# Mutating a helical minibinder against a DUF4468 domain-containing protein

The starting design was a 65-residue minibinder, two helices joined by a loop, set against a DUF4468 domain-containing protein.

Target sequence: MEVIKIAFFVLGVFFGENSRIGAEKTTVTINPNKQTITIVQENIFALIANEADSMQVSSELEKVIARNWRKEIETYPSKSCTFYVTDKGDLNAKIILKYPSENVLRDFALDFNKEAKEFSLINIPDWNVETEDGALKGNYWRFSADDSFTFVVTPFKNMPDRFKGAKRNLKPIWEAKKDR

Starting binder: SEEVKMFFRFVARSARSSLRTLERLEREDPPLTEETYRSVRAIAERQLESALSMLEEIRREEERQ

Here is the predicted structure of the unmutated complex.
Amino acid sequence: MEVIKIAFFVLGVFFGENSRIGAEKTTVTINPNKQTITIVQENIFALIANEADSMQVSSELEKVIARNWRKEIETYPSKSCTFYVTDKGDLNAKIILKYPSENVLRDFALDFNKEAKEFSLINIPDWNVETEDGALKGNYWRFSADDSFTFVVTPFKNMPDRFKGAKRNLKPIWEAKKDR
Amino acid sequence: SEEVKMFFRFVARSARSSLRTLERLEREDPPLTEETYRSVRAIAERQLESALSMLEEIRREEERQ
Repeated sequence: MEVIKIAFFVLGVFFGENSRIGAEKTTVTINPNKQTITIVQENIFALIANEADSMQVSSELEKVIARNWRKEIETYPSKSCTFYVTDKGDLNAKIILKYPSENVLRDFALDFNKEAKEFSLINIPDWNVETEDGALKGNYWRFSADDSFTFVVTPFKNMPDRFKGAKRNLKPIWEAKKDR
Repeated sequence: SEEVKMFFRFVARSARSSLRTLERLEREDPPLTEETYRSVRAIAERQLESALSMLEEIRREEERQ
């Protein structure tokens, strides 16, 4: 069973390993009282070096259009994904899931301590985690399970701009497919 | 295609750094469940495998040219 990717390559609720699709910024919000996880992925891009990559990206987008969710979240009571284009022309996605229990959130890198009523996230430096709701205690971000909390992951923040030239905006490819 | 190779080299290096961090934290400061460490490790391992696979595929295509 594959772990759902939240750090580098996104839309992991649809895609397996080897996806060519990523996002510059991922914002995760947990509402423990409603048992929802909301994932906003901003500036979604594809990595295309050749025709085979382009065909793979097209195939991956067809899975999203068909709402062909990954097996790992089949037991989640509610699942939605909405794509939208910002005023800057960026393609974004908003994913809202209702989850069945706190323990499944380890698939999104969150550990639940029932006795402390806390969620914990390991501080991986290259994930560049930012949060106003969490407290960094040692090497772990801690979040109260009594209220909603949000953290942001920007795994490409330290990538030199020259390397980012490989990215292709998915908006034109997405718009061509959704119009069929 | 040089930009794509550099992108995946960055991802591979970042994934390796993450795995070293996870190994250290799991050994030295382990307040989380073993299942959570395993889940986070799997994320970084998959990213490394994916980046290396992409680099190898690009290498093979360049040899065919």

All structures and binding outcomes here were computed predictions, not measurements.

Early in helix 1, binder Phe7 and Phe10 lay against a largely hydrophobic target patch including Leu47, Phe156 and Met159. Around the loop, binder Leu22, Leu32, Tyr37 and Val40 gathered on target Ile122, while binder Thr33 and Thr36 hydrogen-bonded to target Asp111. Each candidate was built from and compared with the template, the best design so far.

## Serine 18 to proline

Mutating serine 18 to proline yielded a binder predicted to grip the target far less firmly. In helix 1, the serine had grazed target Ile124, Asp126 and Trp127; proline rested against Ile124. Proline lacks the backbone hydrogen bond donor that a helix needs, so it probably strained the helix.

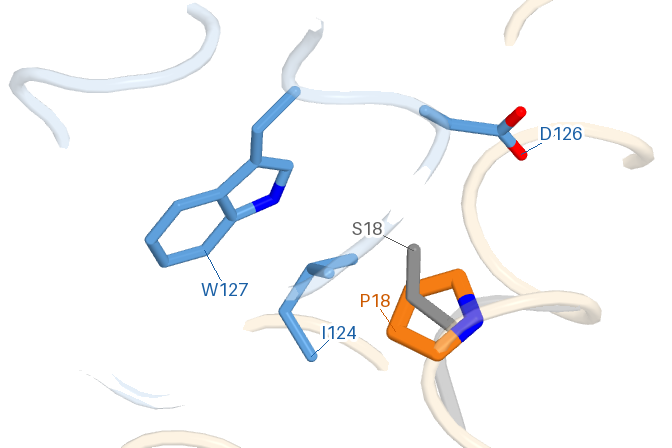
Serine 18 (gray) to proline (orange), with target Ile124, Asp126 and Trp127 (blue). Each close-up shows one of several predicted models, with close polar atoms joined by dashes; the text counts only contacts that most of the models share.

## Glutamate 61 to lysine

With glutamate 61 changed to lysine, predicted binding was essentially unaffected. Near the end of helix 2, a hydrogen bond to target Asn50 gave way to a faint contact, suggesting that the bond had contributed little.

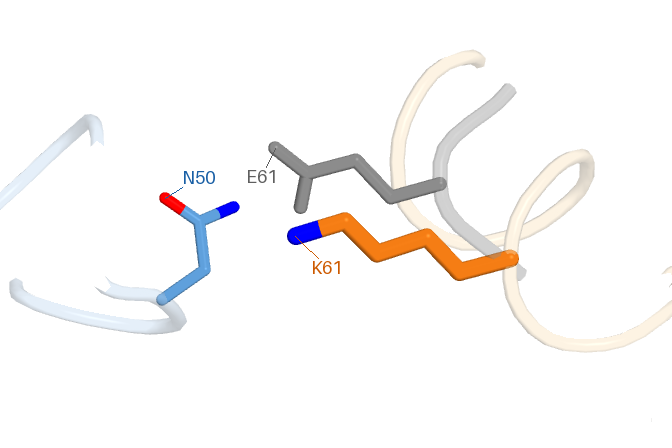
Glutamate 61 to lysine, with target Asn50.

## Phenylalanine 10 to tryptophan

Predicted binding went up on changing phenylalanine 10 to tryptophan. This helix 1 position kept target Asn158 and Met159 and exchanged Pro160 for Phe156 and Phe163. The larger ring plausibly covered the aromatic patch more fully. This candidate became the template.

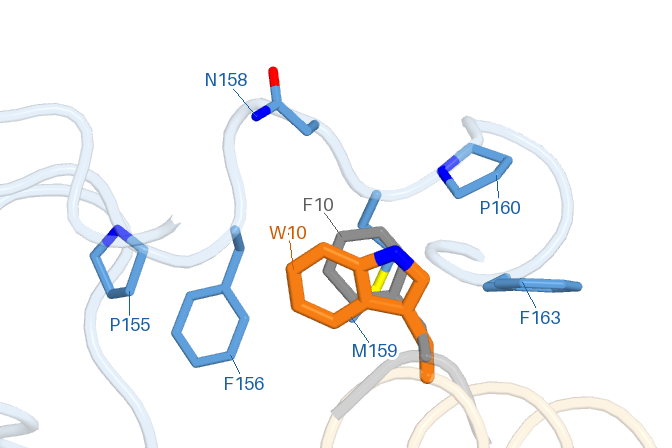
Phenylalanine 10 to tryptophan, with target Phe156, Asn158, Met159, Pro160 and Phe163.

## Leucine 32 to glycine

For leucine 32 to glycine, the prediction was greatly weakened binding. The loop leucine had nestled against target Asp111, Ile122 and Tyr140, whereas glycine held no lasting contact. Removing those interactions without replacement, and perhaps loosening the loop, would explain the loss.

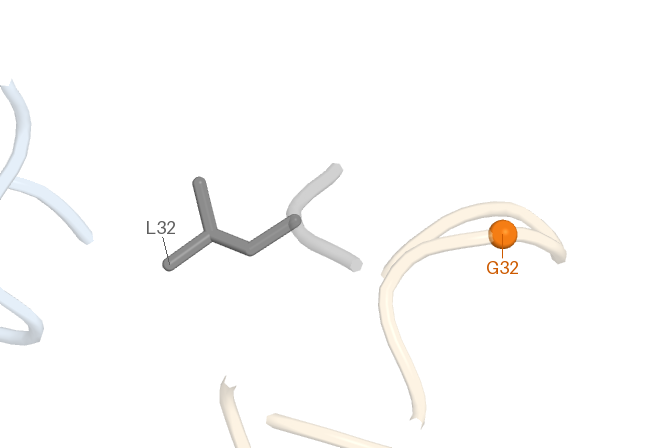
Leucine 32 to glycine, with the old binder overlaid on the new pose and no target residue near enough to draw.

## Serine 14 to lysine

Changing serine 14 to lysine gave a binder predicted to match the template. In helix 1, a hydrogen bond to target Asp126 became a salt bridge with some packing. Either polar partner apparently suited the aspartate, and the template kept serine.

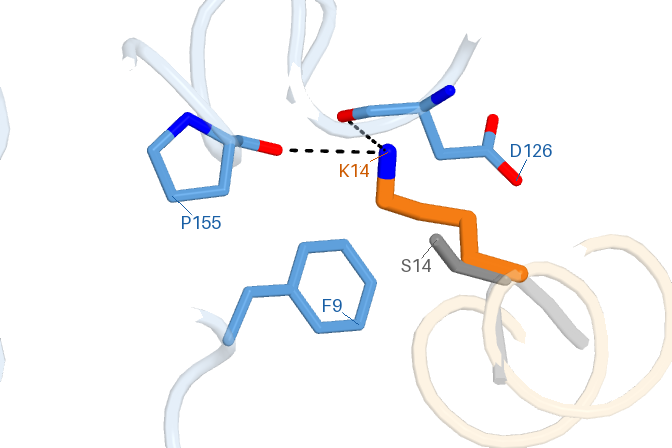
Serine 14 to lysine, with target Phe9, Asp126 and Pro155.

## Isoleucine 43 to glutamate

Mutating isoleucine 43 to glutamate yielded a binder expected to grip about as firmly as the template. The helix 2 isoleucine had only brushed target Phe9, Val10, Asp107 and Trp127, so there may have been little to lose. Glutamate lay against target Lys5 instead.

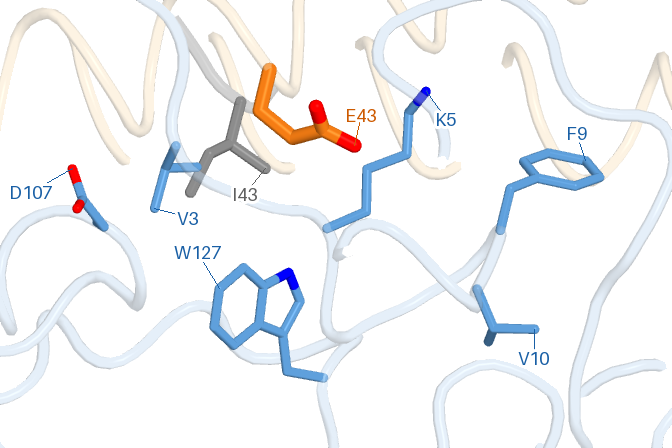
Isoleucine 43 to glutamate, with target Lys5, Phe9, Val10, Asp107 and Trp127.

## Leucine 22 to glutamate

With leucine 22 changed to glutamate, modelled binding was far worse. From helix 1, leucine had pressed against target Ile122 and Ile124, which glutamate scarcely reached. These hydrocarbon side chains cannot replace the water around a carboxylate, so the charge was probably a poor match.

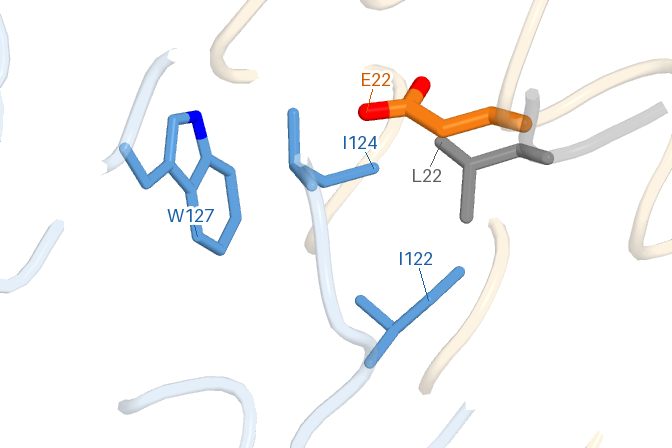
Leucine 22 to glutamate, with target Ile122, Ile124 and Trp127.

## Leucine 32 to arginine

Predicted binding stayed about level on changing leucine 32 to arginine. The loop residue gave up target Ile122 and Tyr140 but formed a salt bridge with Asp111, hydrogen-bonded to the Phe112 backbone and leaned on Asn113. Unlike glycine, arginine seemingly compensated for the lost packing. The template retained leucine.

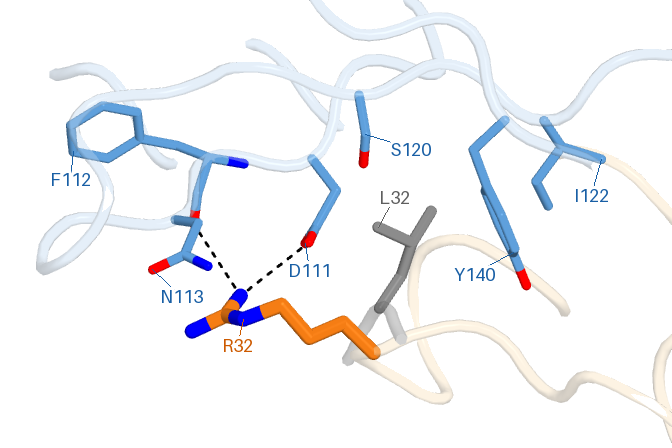
Leucine 32 to arginine, with target Asp111, Phe112, Asn113, Ile122 and Tyr140.

## Glutamine 47 to glutamate

For glutamine 47 to glutamate, the prediction was roughly unchanged binding. This helix 2 position traded a glancing contact with target Phe9 for packing against target Phe8. The new charge found no salt bridge partner, consistent with its small effect.

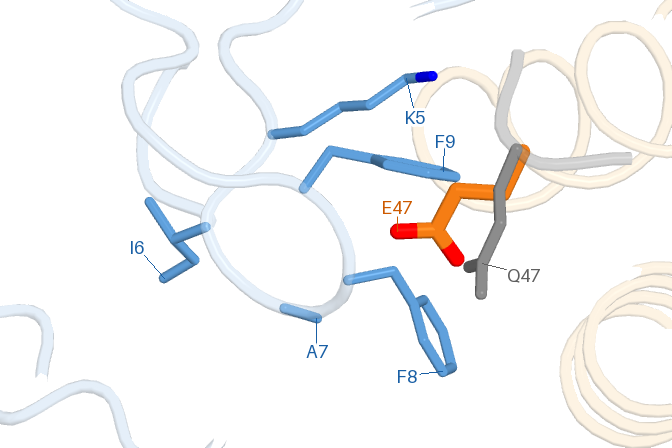
Glutamine 47 to glutamate, with target Lys5, Phe8 and Phe9.

## Leucine 25 to histidine

Changing leucine 25 to histidine gave a binder predicted to be looser than the template. Late in helix 1, histidine preserved leucine's contact with target Asn139 and added a hydrogen bond to it. Those contacts did not explain the decline, though histidine's weaker preference for helices might.

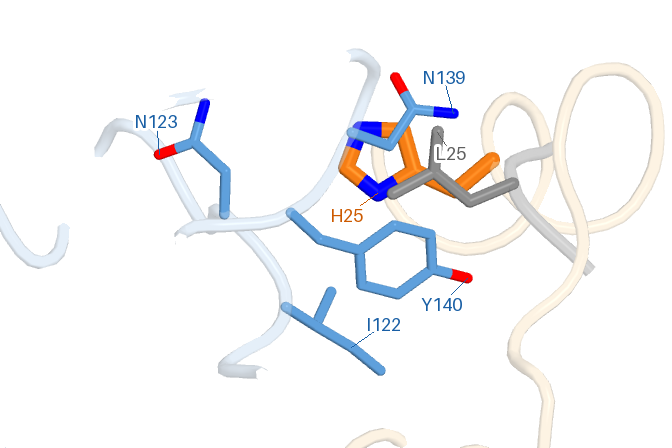
Leucine 25 to histidine, with target Ile122, Asn123, Asn139 and Tyr140.

## Serine 18 to tyrosine

Mutating serine 18 to tyrosine yielded a binder with a much weaker predicted grip. The ring settled against target Ile124 and Trp127, which serine had only skimmed, but binder Leu22 lost target Ile124 and binder Tyr37 lost target Ile122. Tyrosine's bulk, like proline's backbone constraint, may have disturbed the seating of helix 1.

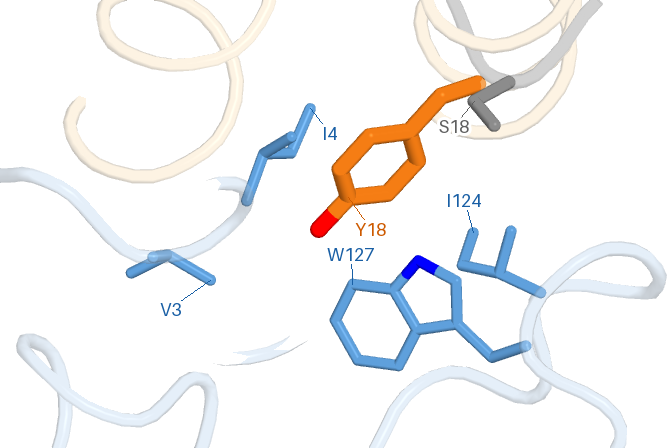
Serine 18 to tyrosine, with target Val3, Ile4, Ile124 and Trp127.

## Leucine 32 to phenylalanine

With leucine 32 changed to phenylalanine, computed binding was far worse. The ring met target Asp111 and Ser120, but both it and binder Tyr37 lost hold of target Ile122 and Tyr140. A rigid ring apparently offered neither leucine's fit nor arginine's polar compensation.

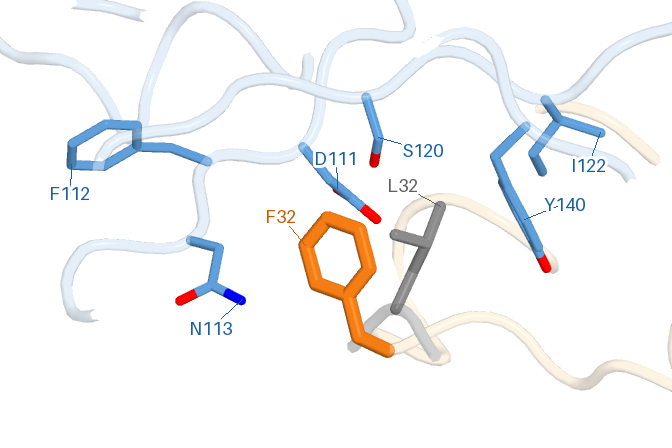
Leucine 32 to phenylalanine, with target Asp111, Ser120, Ile122 and Tyr140.

## Phenylalanine 7 to alanine

Predicted binding rose on changing phenylalanine 7 to alanine. This helix 1 position kept target Leu47 and Met159 while losing Phe45 and Phe156, and binder Trp10 gained target Pro160. The smaller residue may have let the tryptophan, one turn away, settle better; alanine also favors helices. This candidate, carrying Ala7 and Trp10, became the template.

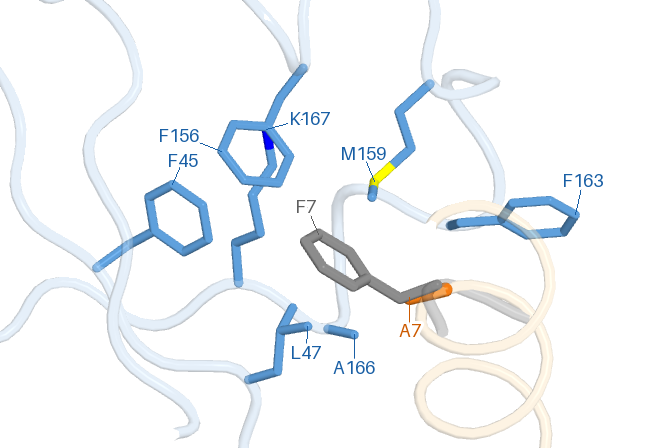
Phenylalanine 7 to alanine, with target Phe45, Leu47, Phe156 and Met159.

## Leucine 25 to histidine, alongside Ala7

For leucine 25 to histidine on the new template, the prediction was greatly weakened binding. Histidine kept the contact with target Asn139 and hydrogen-bonded to both that residue and the Asn123 backbone. Again the contacts left the loss unexplained, a reminder that interface hydrogen bonds must compete with bonds to water.

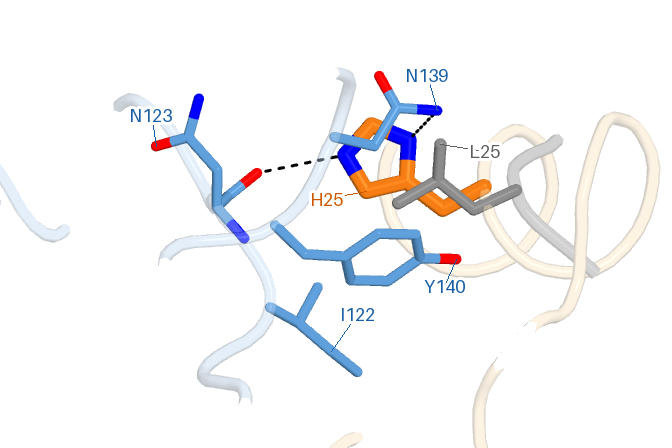
Leucine 25 to histidine, with target Ile122, Asn123, Asn139 and Tyr140.

## Methionine 54 to asparagine

Changing methionine 54 to asparagine gave a binder modelled as roughly equivalent to the template. In helix 2, methionine had rested on target Arg20; asparagine hydrogen-bonded to Arg20 and the Asn18 backbone. Trading packing for polar bonds at this target loop appeared to break even.

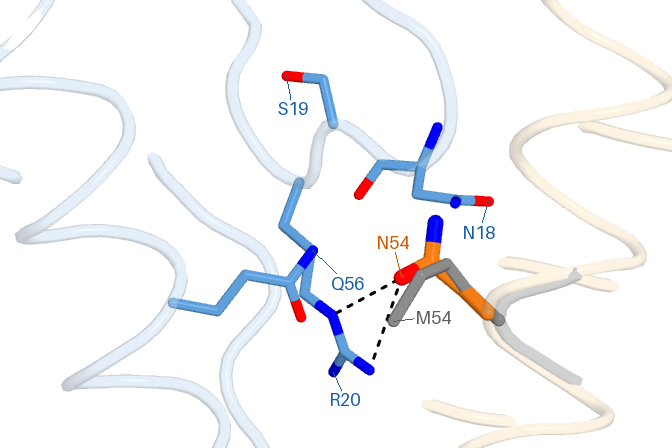
Methionine 54 to asparagine, with target Asn18, Ser19, Arg20 and Gln56.

## Leucine 25 to valine

Mutating leucine 25 to valine yielded a binder predicted to grip less firmly. Valine reached target Ile122 and Tyr140 as well as Asn139, but binder Leu32 came away from target Ser120, Ile122 and Tyr140. Like histidine, valine favors helices less than leucine does and may have unsettled the approach to the loop.

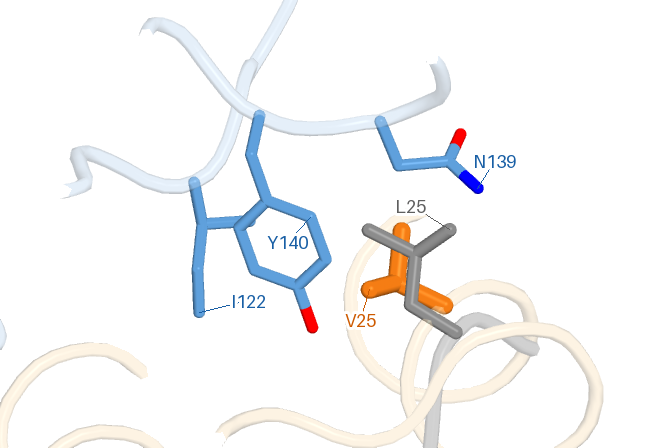
Leucine 25 to valine, with target Ile122, Asn139 and Tyr140.

## Isoleucine 58 to threonine

With isoleucine 58 changed to threonine, predicted binding was essentially unaffected. Isoleucine had made no persistent target contact, and threonine merely grazed target Ala49, suggesting that this helix 2 position was peripheral.

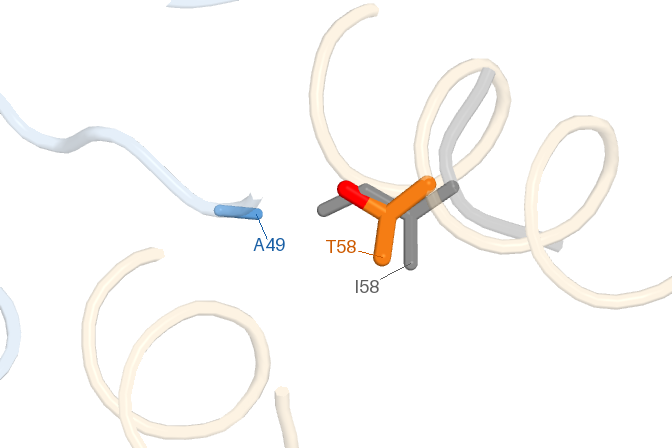
Isoleucine 58 to threonine, with target Ala49.

## The final design

The best design combined phenylalanine 10 to tryptophan with phenylalanine 7 to alanine. It was predicted to bind far better than the starting design, with a confidently modelled interface.

Final binder: SEEVKMAFRWVARSARSSLRTLERLEREDPPLTEETYRSVRAIAERQLESALSMLEEIRREEERQ

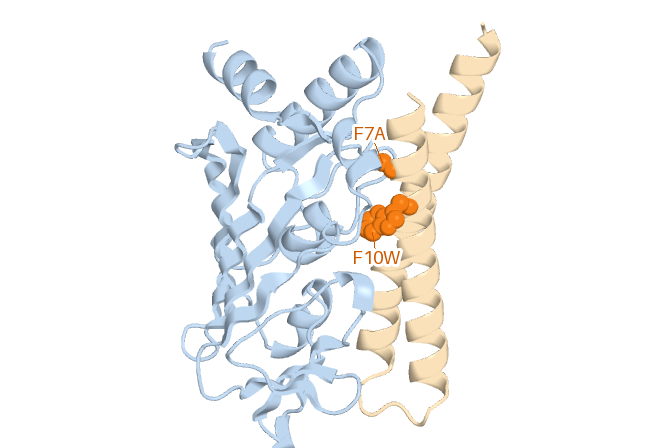
The final complex, with the target pale blue, the binder pale orange, and binder Ala7 and Trp10 side chains as orange spheres.

## What the predictions favored

The predictions favored two largely hydrophobic anchors. At one, binder Trp10 covered the target patch around Phe156, Met159 and Phe163, with a small alanine nearby at position 7, a choice tested only alongside Trp10. At the other, aliphatic binder Leu22 and Leu32 met the surface around target Ile122, although arginine could substitute at 32, apparently by engaging target Asp111. Binder Tyr37 and Val40 added packing there, and Thr33 and Thr36 added hydrogen bonds, but none of these was mutated.

The predictions also favored keeping a small serine at binder position 18 and leucine at 25, while positions 14, 43, 47, 54, 58 and 61 tolerated the polar or charged replacements tried. The choices to avoid were proline or tyrosine at 18, glutamate at 22, histidine or valine at 25, and glycine or phenylalanine at 32. Extra contacts alone were a poor guide to predicted binding; how a side chain fitted with its neighbors seemed to matter more.